# Mutating a nanobody against an archaeal nucleotide pyrophosphohydrolase

The nanobody in this tutorial covers a helical surface on a nucleotide pyrophosphohydrolase from Archaea. The surface is rich in glutamate, with two tryptophans among the acidic side chains and a few basic residues nearby.

Target sequence, possibly one domain of the enzyme: MDLKYIQEKMKELYYVKDSERGVYATFTWLVEEVGELAEALLSKNKDSLEEELADVLAWTVSVANLVGIDLEEALRKKYHI

Starting nanobody: QVQLVETGGGLVQTGGSLRLSCKASGRTFSDYLMGWFRQAPGKERDFVAKIGRFLGPTTYADSVKGRFTISRDNASNMVYLLMNNLKPEDTAVYYCAAGRSSSPASEEAEAYDYWGQGTQVTVSS

Predicted structure:
Amino acid sequence: MDLKYIQEKMKELYYVKDSERGVYATFTWLVEEVGELAEALLSKNKDSLEEELADVLAWTVSVANLVGIDLEEALRKKYHI
Amino acid sequence: QVQLVETGGGLVQTGGSLRLSCKASGRTFSDYLMGWFRQAPGKERDFVAKIGRFLGPTTYADSVKGRFTISRDNASNMVYLLMNNLKPEDTAVYYCAAGRSSSPASEEAEAYDYWGQGTQVTVSS
């Protein structure tokens, strides 16, 4: 499972809703989720950490889709990987 | 466990306003994403609004955007739904719901673990 596949799947599932909400509101939900991740880290609950990390990534991908950025290519260019 | 009780429903004329309240008891209320759903007779339960726990971001169904406002008061364990400019199609039983995570899937009823009994809202023409 690669990042291009994940971006396409998230677009299929959520792009219409995310687009109607708008990029700034969608980003605010990402920041909300980062707060949930921080709480999970402080509590050391491994099951919560898994869920919160997945959600942070999902919201990040949603933002990338809204702004039209291919994350795999962006990472490759920035980090030479 | 958290227990949820909705109040404030009733009969109102088209164009009118109502404010629904949801009181939570049990565990720490501030630990939950809160949402409102509604179910009209013969229809499936539909998403209305949700509010996050930290920054308090909100999302609304397109059919209510601009007319309804969700808010929460964590000190009193309350969630509110202020409904303005009500229309006959808003007639439904309204449910308060609490969930664990603000995931992209949290407009789905399956994302919520706890539900109230509901309060009837009827909008007459």

Residues are numbered sequentially along each chain, without an antibody numbering scheme. All structures and outcomes here are computed, and no statement about binding has been checked by experiment.

In the starting model, the binder's CDR2 loop lies along the target from T28 to E39. CDR3 reaches the target's acidic E36, E51 and D55, and a nonpolar patch formed by M10, Y14, A58 and W59. Each mutant is made from the best design so far and compared with it. Mutations are always in the binder.

1. R53->Y replaces a CDR2 arginine that forms a salt bridge with target E39 and a backbone hydrogen bond with E32. The mutant is a far poorer predicted binder and is set aside. It cannot be placed reliably on the target, so its contacts are unknown, but giving up a positive charge beside so many carboxylates is a plausible cost.

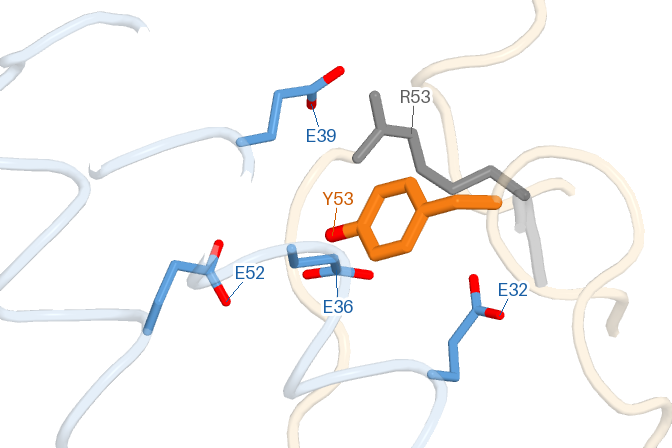
R53->Y overlaid on the earlier pose, with the old side chain gray, the new one orange, and target E32, E36, E39 and E52 blue. These views use one predicted model apiece and draw its polar contacts as dashes; only those that persist from model to model count as bonds in the text.

2. F54->I changes the next CDR2 residue, which rests against target E32, G35, E36 and E39 and makes a backbone hydrogen bond to E32. This gives a better predicted binder, which becomes the best design so far. Isoleucine keeps those contacts except the one with E36, and binder S101 gains a hydrogen bond to target E33. The smaller aliphatic group may sit more comfortably over G35, where the helix has no side chain.

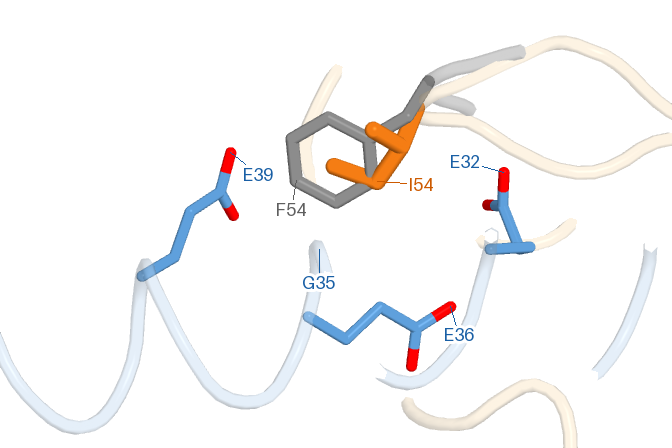
F54->I beside target E32, G35, E36 and E39.

3. P57->D and P104->V replace two prolines: the first lies against target T28, W29 and E32, and the second, in CDR3, against M10, Y14, A58 and W59. The result is a much poorer predicted binder with no dependable pose, and it is dropped. Aspartate could be repelled by target E32, and both loops may lose rigidity, but the pair does not separate these effects.

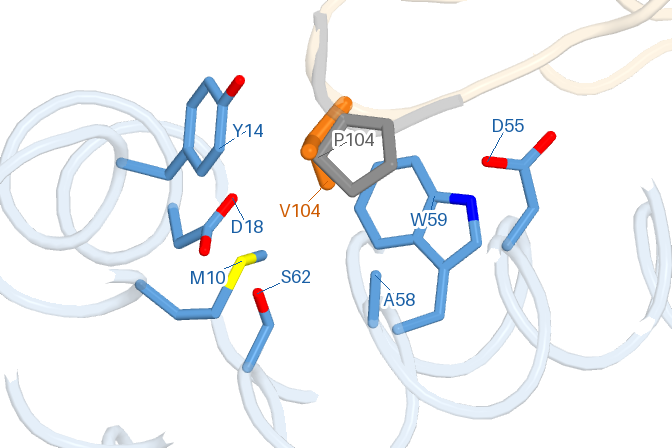
P104->V overlaid on the earlier pose, near target M10, Y14, A58 and W59.

4. A105->G removes a methyl group from a CDR3 residue that only grazes target Y14. Predicted binding is about the same, and alanine stays. Glycine grazes Y14 too, suggesting that the methyl contributes little. Binder D31 also moves out of range of the similarly charged target E39, without evident benefit.

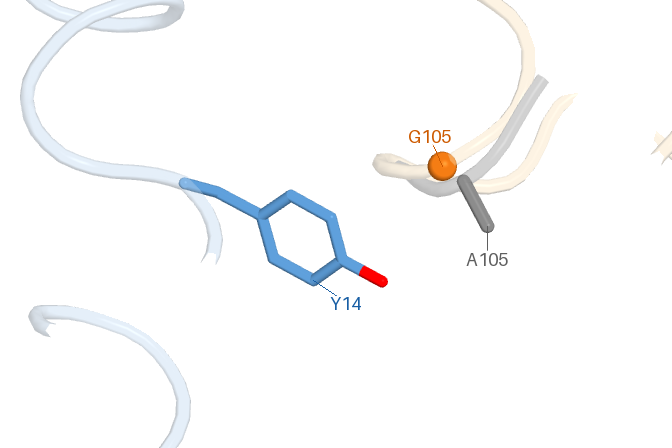
A105->G next to target Y14.

5. G52->V alters a CDR2 residue in faint contact with target W29 and E32. It comes with S102->K in CDR3, where serine lies on target W29 and hydrogen bonds to E33, E36 and W59. Together they make a far poorer predicted binder, and neither is kept. No trustworthy pose emerges; either larger side chain might crowd a place where the two proteins approach closely.

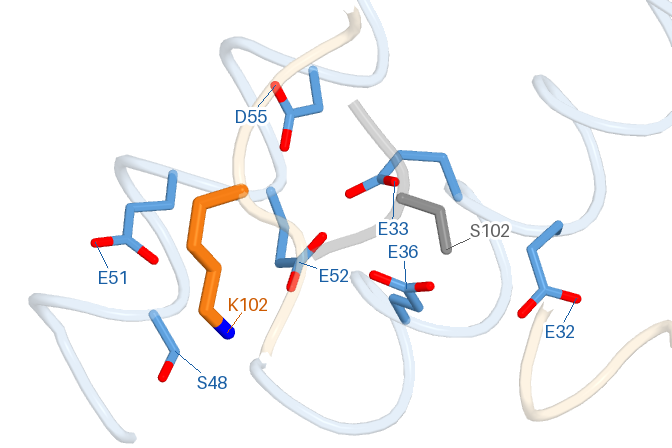
S102->K overlaid on the earlier pose, among target E32, E33, E36, E51, E52 and D55.

6. G52->E changes that same glycine, lightly touching target W29 and E32, on its own. This mutant is a much poorer predicted binder and is discarded. Its placement is uncertain, but glutamate would bring both bulk and negative charge near target E32, and either could be responsible.

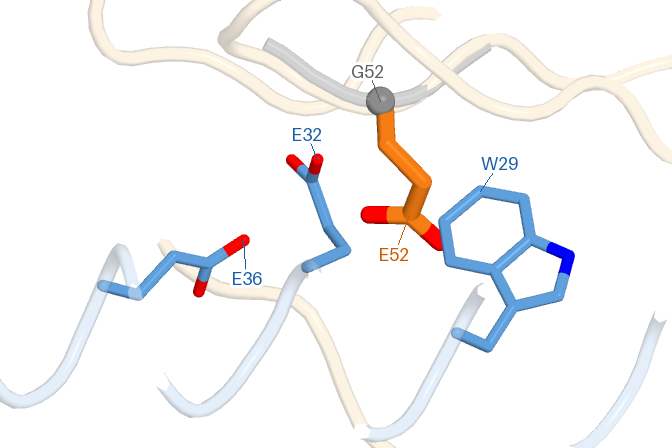
G52->E overlaid on the earlier pose, with target W29, E32 and E36.

7. I54->H replaces the isoleucine on target E32, G35 and E39, while S101->Q lengthens a CDR3 serine that hydrogen bonds to target E33 and D55. The pair yields a far poorer predicted binder and is not retained. Without a reliable pose, the reasons are guesses: histidine is more polar than isoleucine, and glutamine may overshoot the serine's partners.

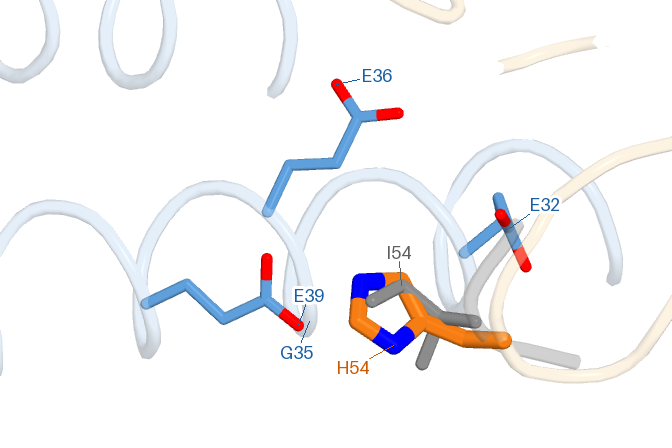
I54->H with target E32, G35, E36 and E39.

8. R53->K changes the arginine now bridging to target E36 and E39, and S102->E replaces the serine held among target W29, E33, E36 and W59. The mutant is a poorer predicted binder, so both original residues stay. Lysine keeps only the E39 salt bridge. Glutamate touches both tryptophans but brings its charge close to target E33, and binder S101 loses its hydrogen bonds to target E33 and D55. Repulsion and the lost bonds may both contribute.

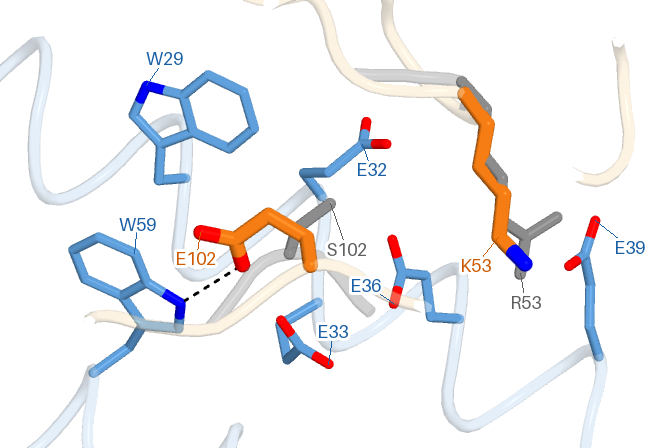
S102->E and R53->K among target W29, E32, E33, E36, E39 and W59.

9. G56->F adds a ring at a CDR2 position that brushes target E32, and P104->Y adds another where proline meets target M10, Y14, A58 and W59. Predicted binding is far poorer, and the mutant is abandoned. The model finds no convincing arrangement. Either ring could be too large, or replacing glycine and proline could reshape the loops.

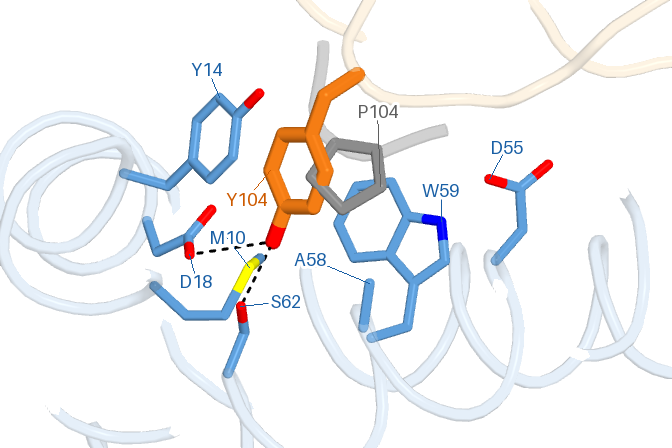
P104->Y near target M10, Y14, D55, A58 and W59.

10. T59->E replaces a CDR2 threonine that hydrogen bonds to target W29, and S103->G trims a CDR3 serine that scarcely reaches target E33, D55 and W59. A better predicted binder results, and both mutations are carried forward. Glutamate keeps the W29 bond while leaning on target R21 and forming a salt bridge with it. Glycine's contacts remain faint, but binder S101 gains a hydrogen bond to target E52. The charge pair is an attractive explanation, though a more adaptable CDR3 could matter too.

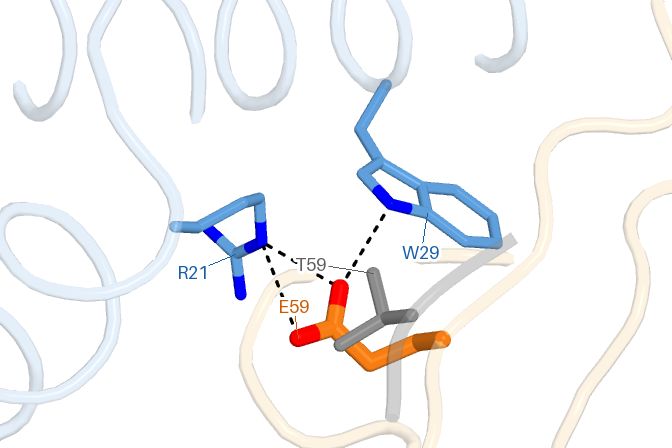
T59->E beside target R21 and W29.

11. G52->A adds a methyl where glycine skims target W29 and E32, and A105->N changes the residue grazing target Y14. This is a better predicted binder and takes over as the best design so far. Alanine packs against W29 and E32, while asparagine still only grazes Y14. Binder L55 gains contact with target E32 and binder G103 a backbone hydrogen bond to target D55, although binder L33 leaves target W29. The methyl may fill a small gap, but its effect is not isolated from the asparagine's.

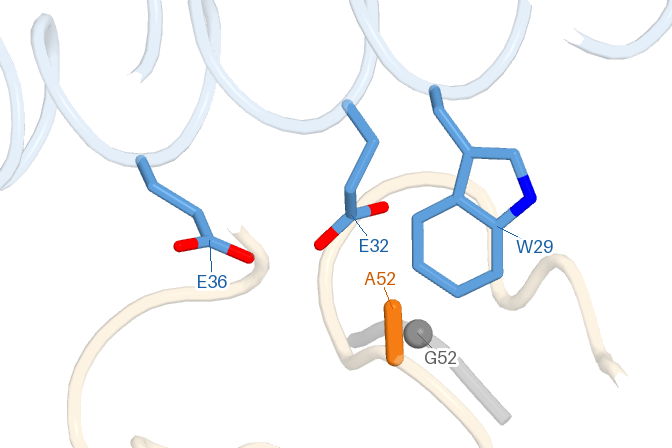
G52->A with target W29, E32 and E36.

12. P57->L replaces the proline on target W29 and E32, and G103->D replaces the glycine whose backbone bonds to target D55. The combination is a much poorer predicted binder and goes no further. Leucine touches target T28 and W29, while aspartate loses the backbone bond and sits near D55's negative charge. Binder S101, S102 and P104 also lose contacts, consistent with repulsion disturbing CDR3, though leucine may share the blame.

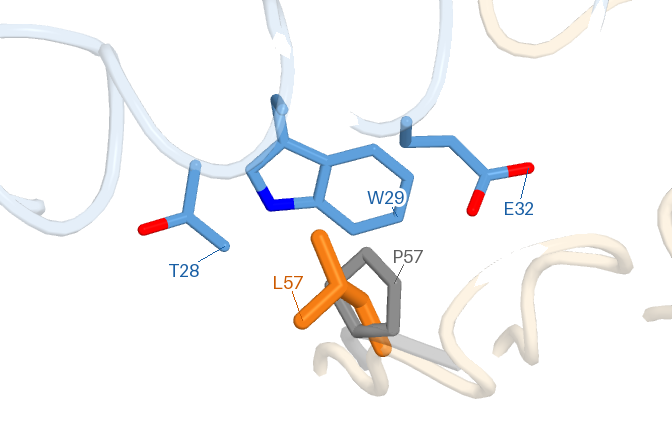
P57->L beside target T28, W29 and E32.

13. S101->L replaces the serine that hydrogen bonds to target E33, E52 and D55. Leucine makes a poorer predicted binder, so serine stays. The new side chain rests on target E51 and E52 without those bonds, and binder I54 loses contact with target E39. Nonpolar contact seems a weak substitute for a hydroxyl among carboxylates.

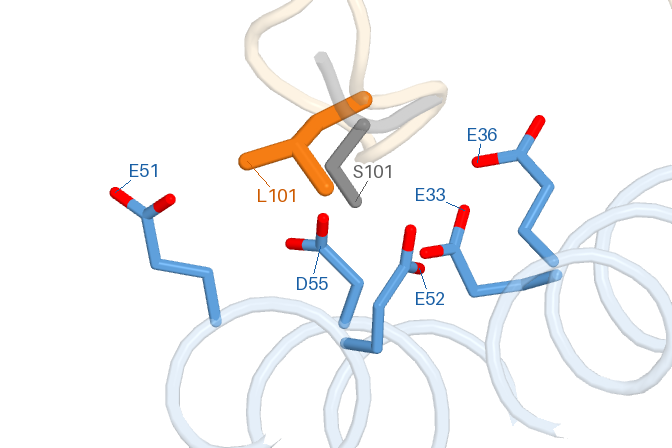
S101->L among target E33, E36, E51, E52 and D55.

14. A52->F enlarges the alanine nestled against target W29 and E32. The mutant is a far poorer predicted binder, with no reliable placement, and is rejected. Alongside the valine and glutamate mutants, it suggests that this position has room for a methyl and little more.

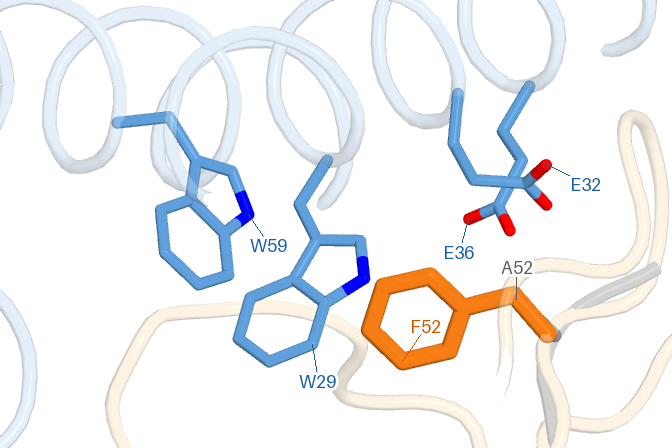
A52->F near target W29, E32, E36 and W59.

15. T58->L changes a CDR2 residue at the margin of target W29, and E59->I replaces the salt bridge partner of target R21. Predicted binding becomes much poorer, and neither mutation is kept. Leucine finds no consistent contact, and isoleucine lies on W29. Binder E107 pairs with R21 instead, but CDR3 loses hydrogen bonds to target E33, E52 and D55. This fits a useful role for glutamate at position 59 without proving it.

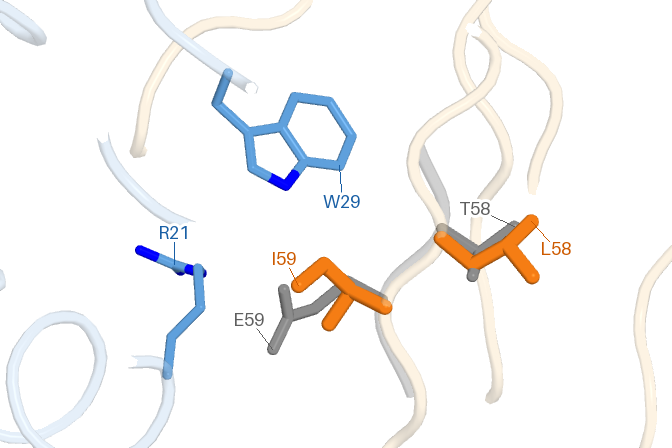
E59->I and T58->L with target R21 and W29.

16. S102->K, now alone, replaces the serine that lies on target W29 and bonds to E33, E36 and W59. It gives a far poorer predicted binder and is dropped. Lysine merely brushes target D55, and binder S101 loses its bonds to target E52 and D55. A positive charge looks suited to this acidic surface, but the long side chain probably cannot fit where serine does.

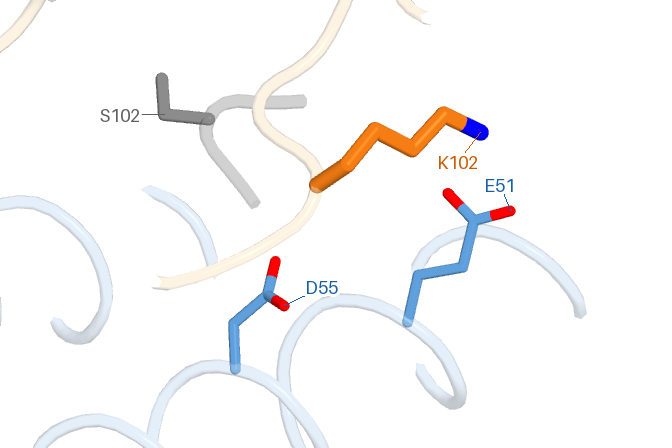
S102->K near target E51 and D55, with the earlier binder overlaid on the new pose.

17. D31->S removes a negative CDR1 charge close to target E39, while S102->V changes the serine among target W29, E33, E36 and W59. The outcome is a much poorer predicted binder, which is not carried forward. The new serine has no stable contact. Valine presses on target W29, E32, E33 and E36 but retains only the backbone bond to W59, and binder S101 loses bonds as well. These losses probably outweigh any relief of repulsion.

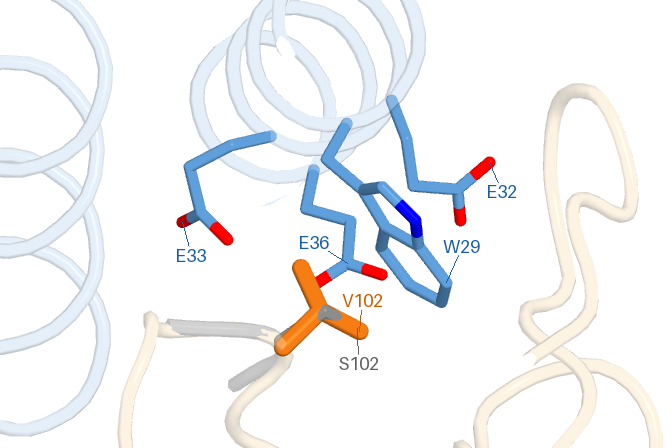
S102->V among target W29, E32, E33 and E36.

18. P104->M puts a flexible chain in place of the proline on target M10, Y14, A58 and W59. This is a poorer predicted binder, and proline stays. Methionine trades target M10 for S62, and backbone bonds vanish between binder S102 and target E33 and between binder G103 and target D55. Proline's ring may hold the loop in a shape that supports them.

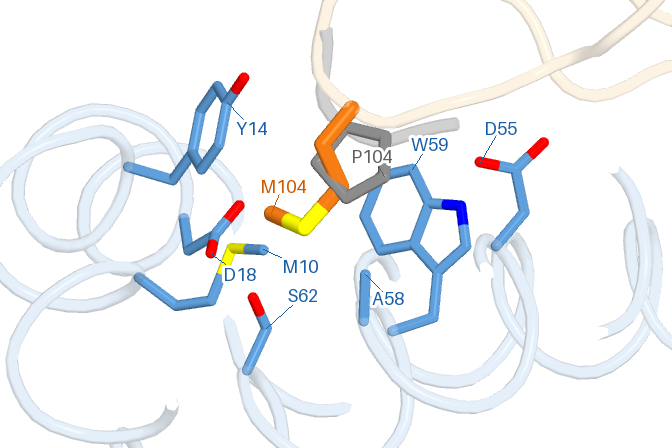
P104->M near target M10, Y14, A58, W59 and S62.

19. P104->V places a short branched side chain where proline meets that same nonpolar patch. Predicted binding is poorer, and the mutation is not kept. Valine reaches target Y14, A58 and W59 but misses M10, and binder G103 again loses its bond to target D55. As with methionine, hydrophobicity alone seems unable to replace proline's shape.

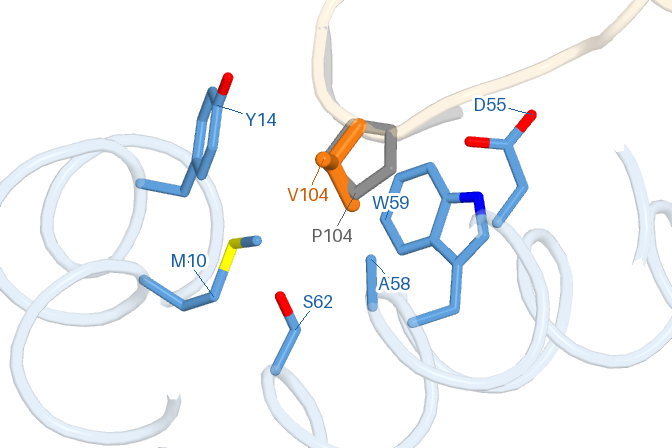
P104->V with target M10, Y14, D55, A58 and W59.

The best design overall is mutant 11, which carries G52->A, F54->I, T59->E, S103->G and A105->N. It is a far better predicted binder than the starting nanobody, although confidence in its modelled interface is only moderate.

Final nanobody: QVQLVETGGGLVQTGGSLRLSCKASGRTFSDYLMGWFRQAPGKERDFVAKIARILGPTEYADSVKGRFTISRDNASNMVYLLMNNLKPEDTAVYYCAAGRSSGPNSEEAEAYDYWGQGTQVTVSS

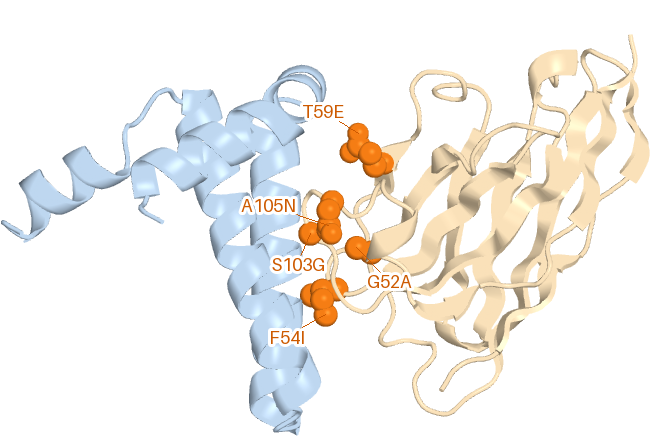
The whole final complex, with the target pale blue, the binder pale orange and the side chains that differ from the start as orange spheres.

The predictions favor a close fit by CDR2 and CDR3. In the binder's CDR2, that means alanine at 52 against target W29 and E32, arginine at 53 paired with target E39, and isoleucine at 54 over target G35. Binder L55 and P57 add packing along the same stretch. Glutamate suits binder position 59, where it can reach target R21, although it and the alanine were each introduced with a second mutation.

In CDR3, the predictions favor small residues that let the loop hydrogen bond to target E33, E36, E52, D55 and W59: serines at 101 and 102, followed by glycine at 103. Proline at 104 is preferred for the target's nonpolar patch, while position 105 makes little contact.

The models argue against anything much larger than alanine at binder position 52, bigger side chains at 101 to 103, and replacing the proline at 104. Mutants that place new negative charge beside the target's carboxylates also fare poorly. Even on this acidic surface, positive charge is predicted to help only where the side chain carrying it fits.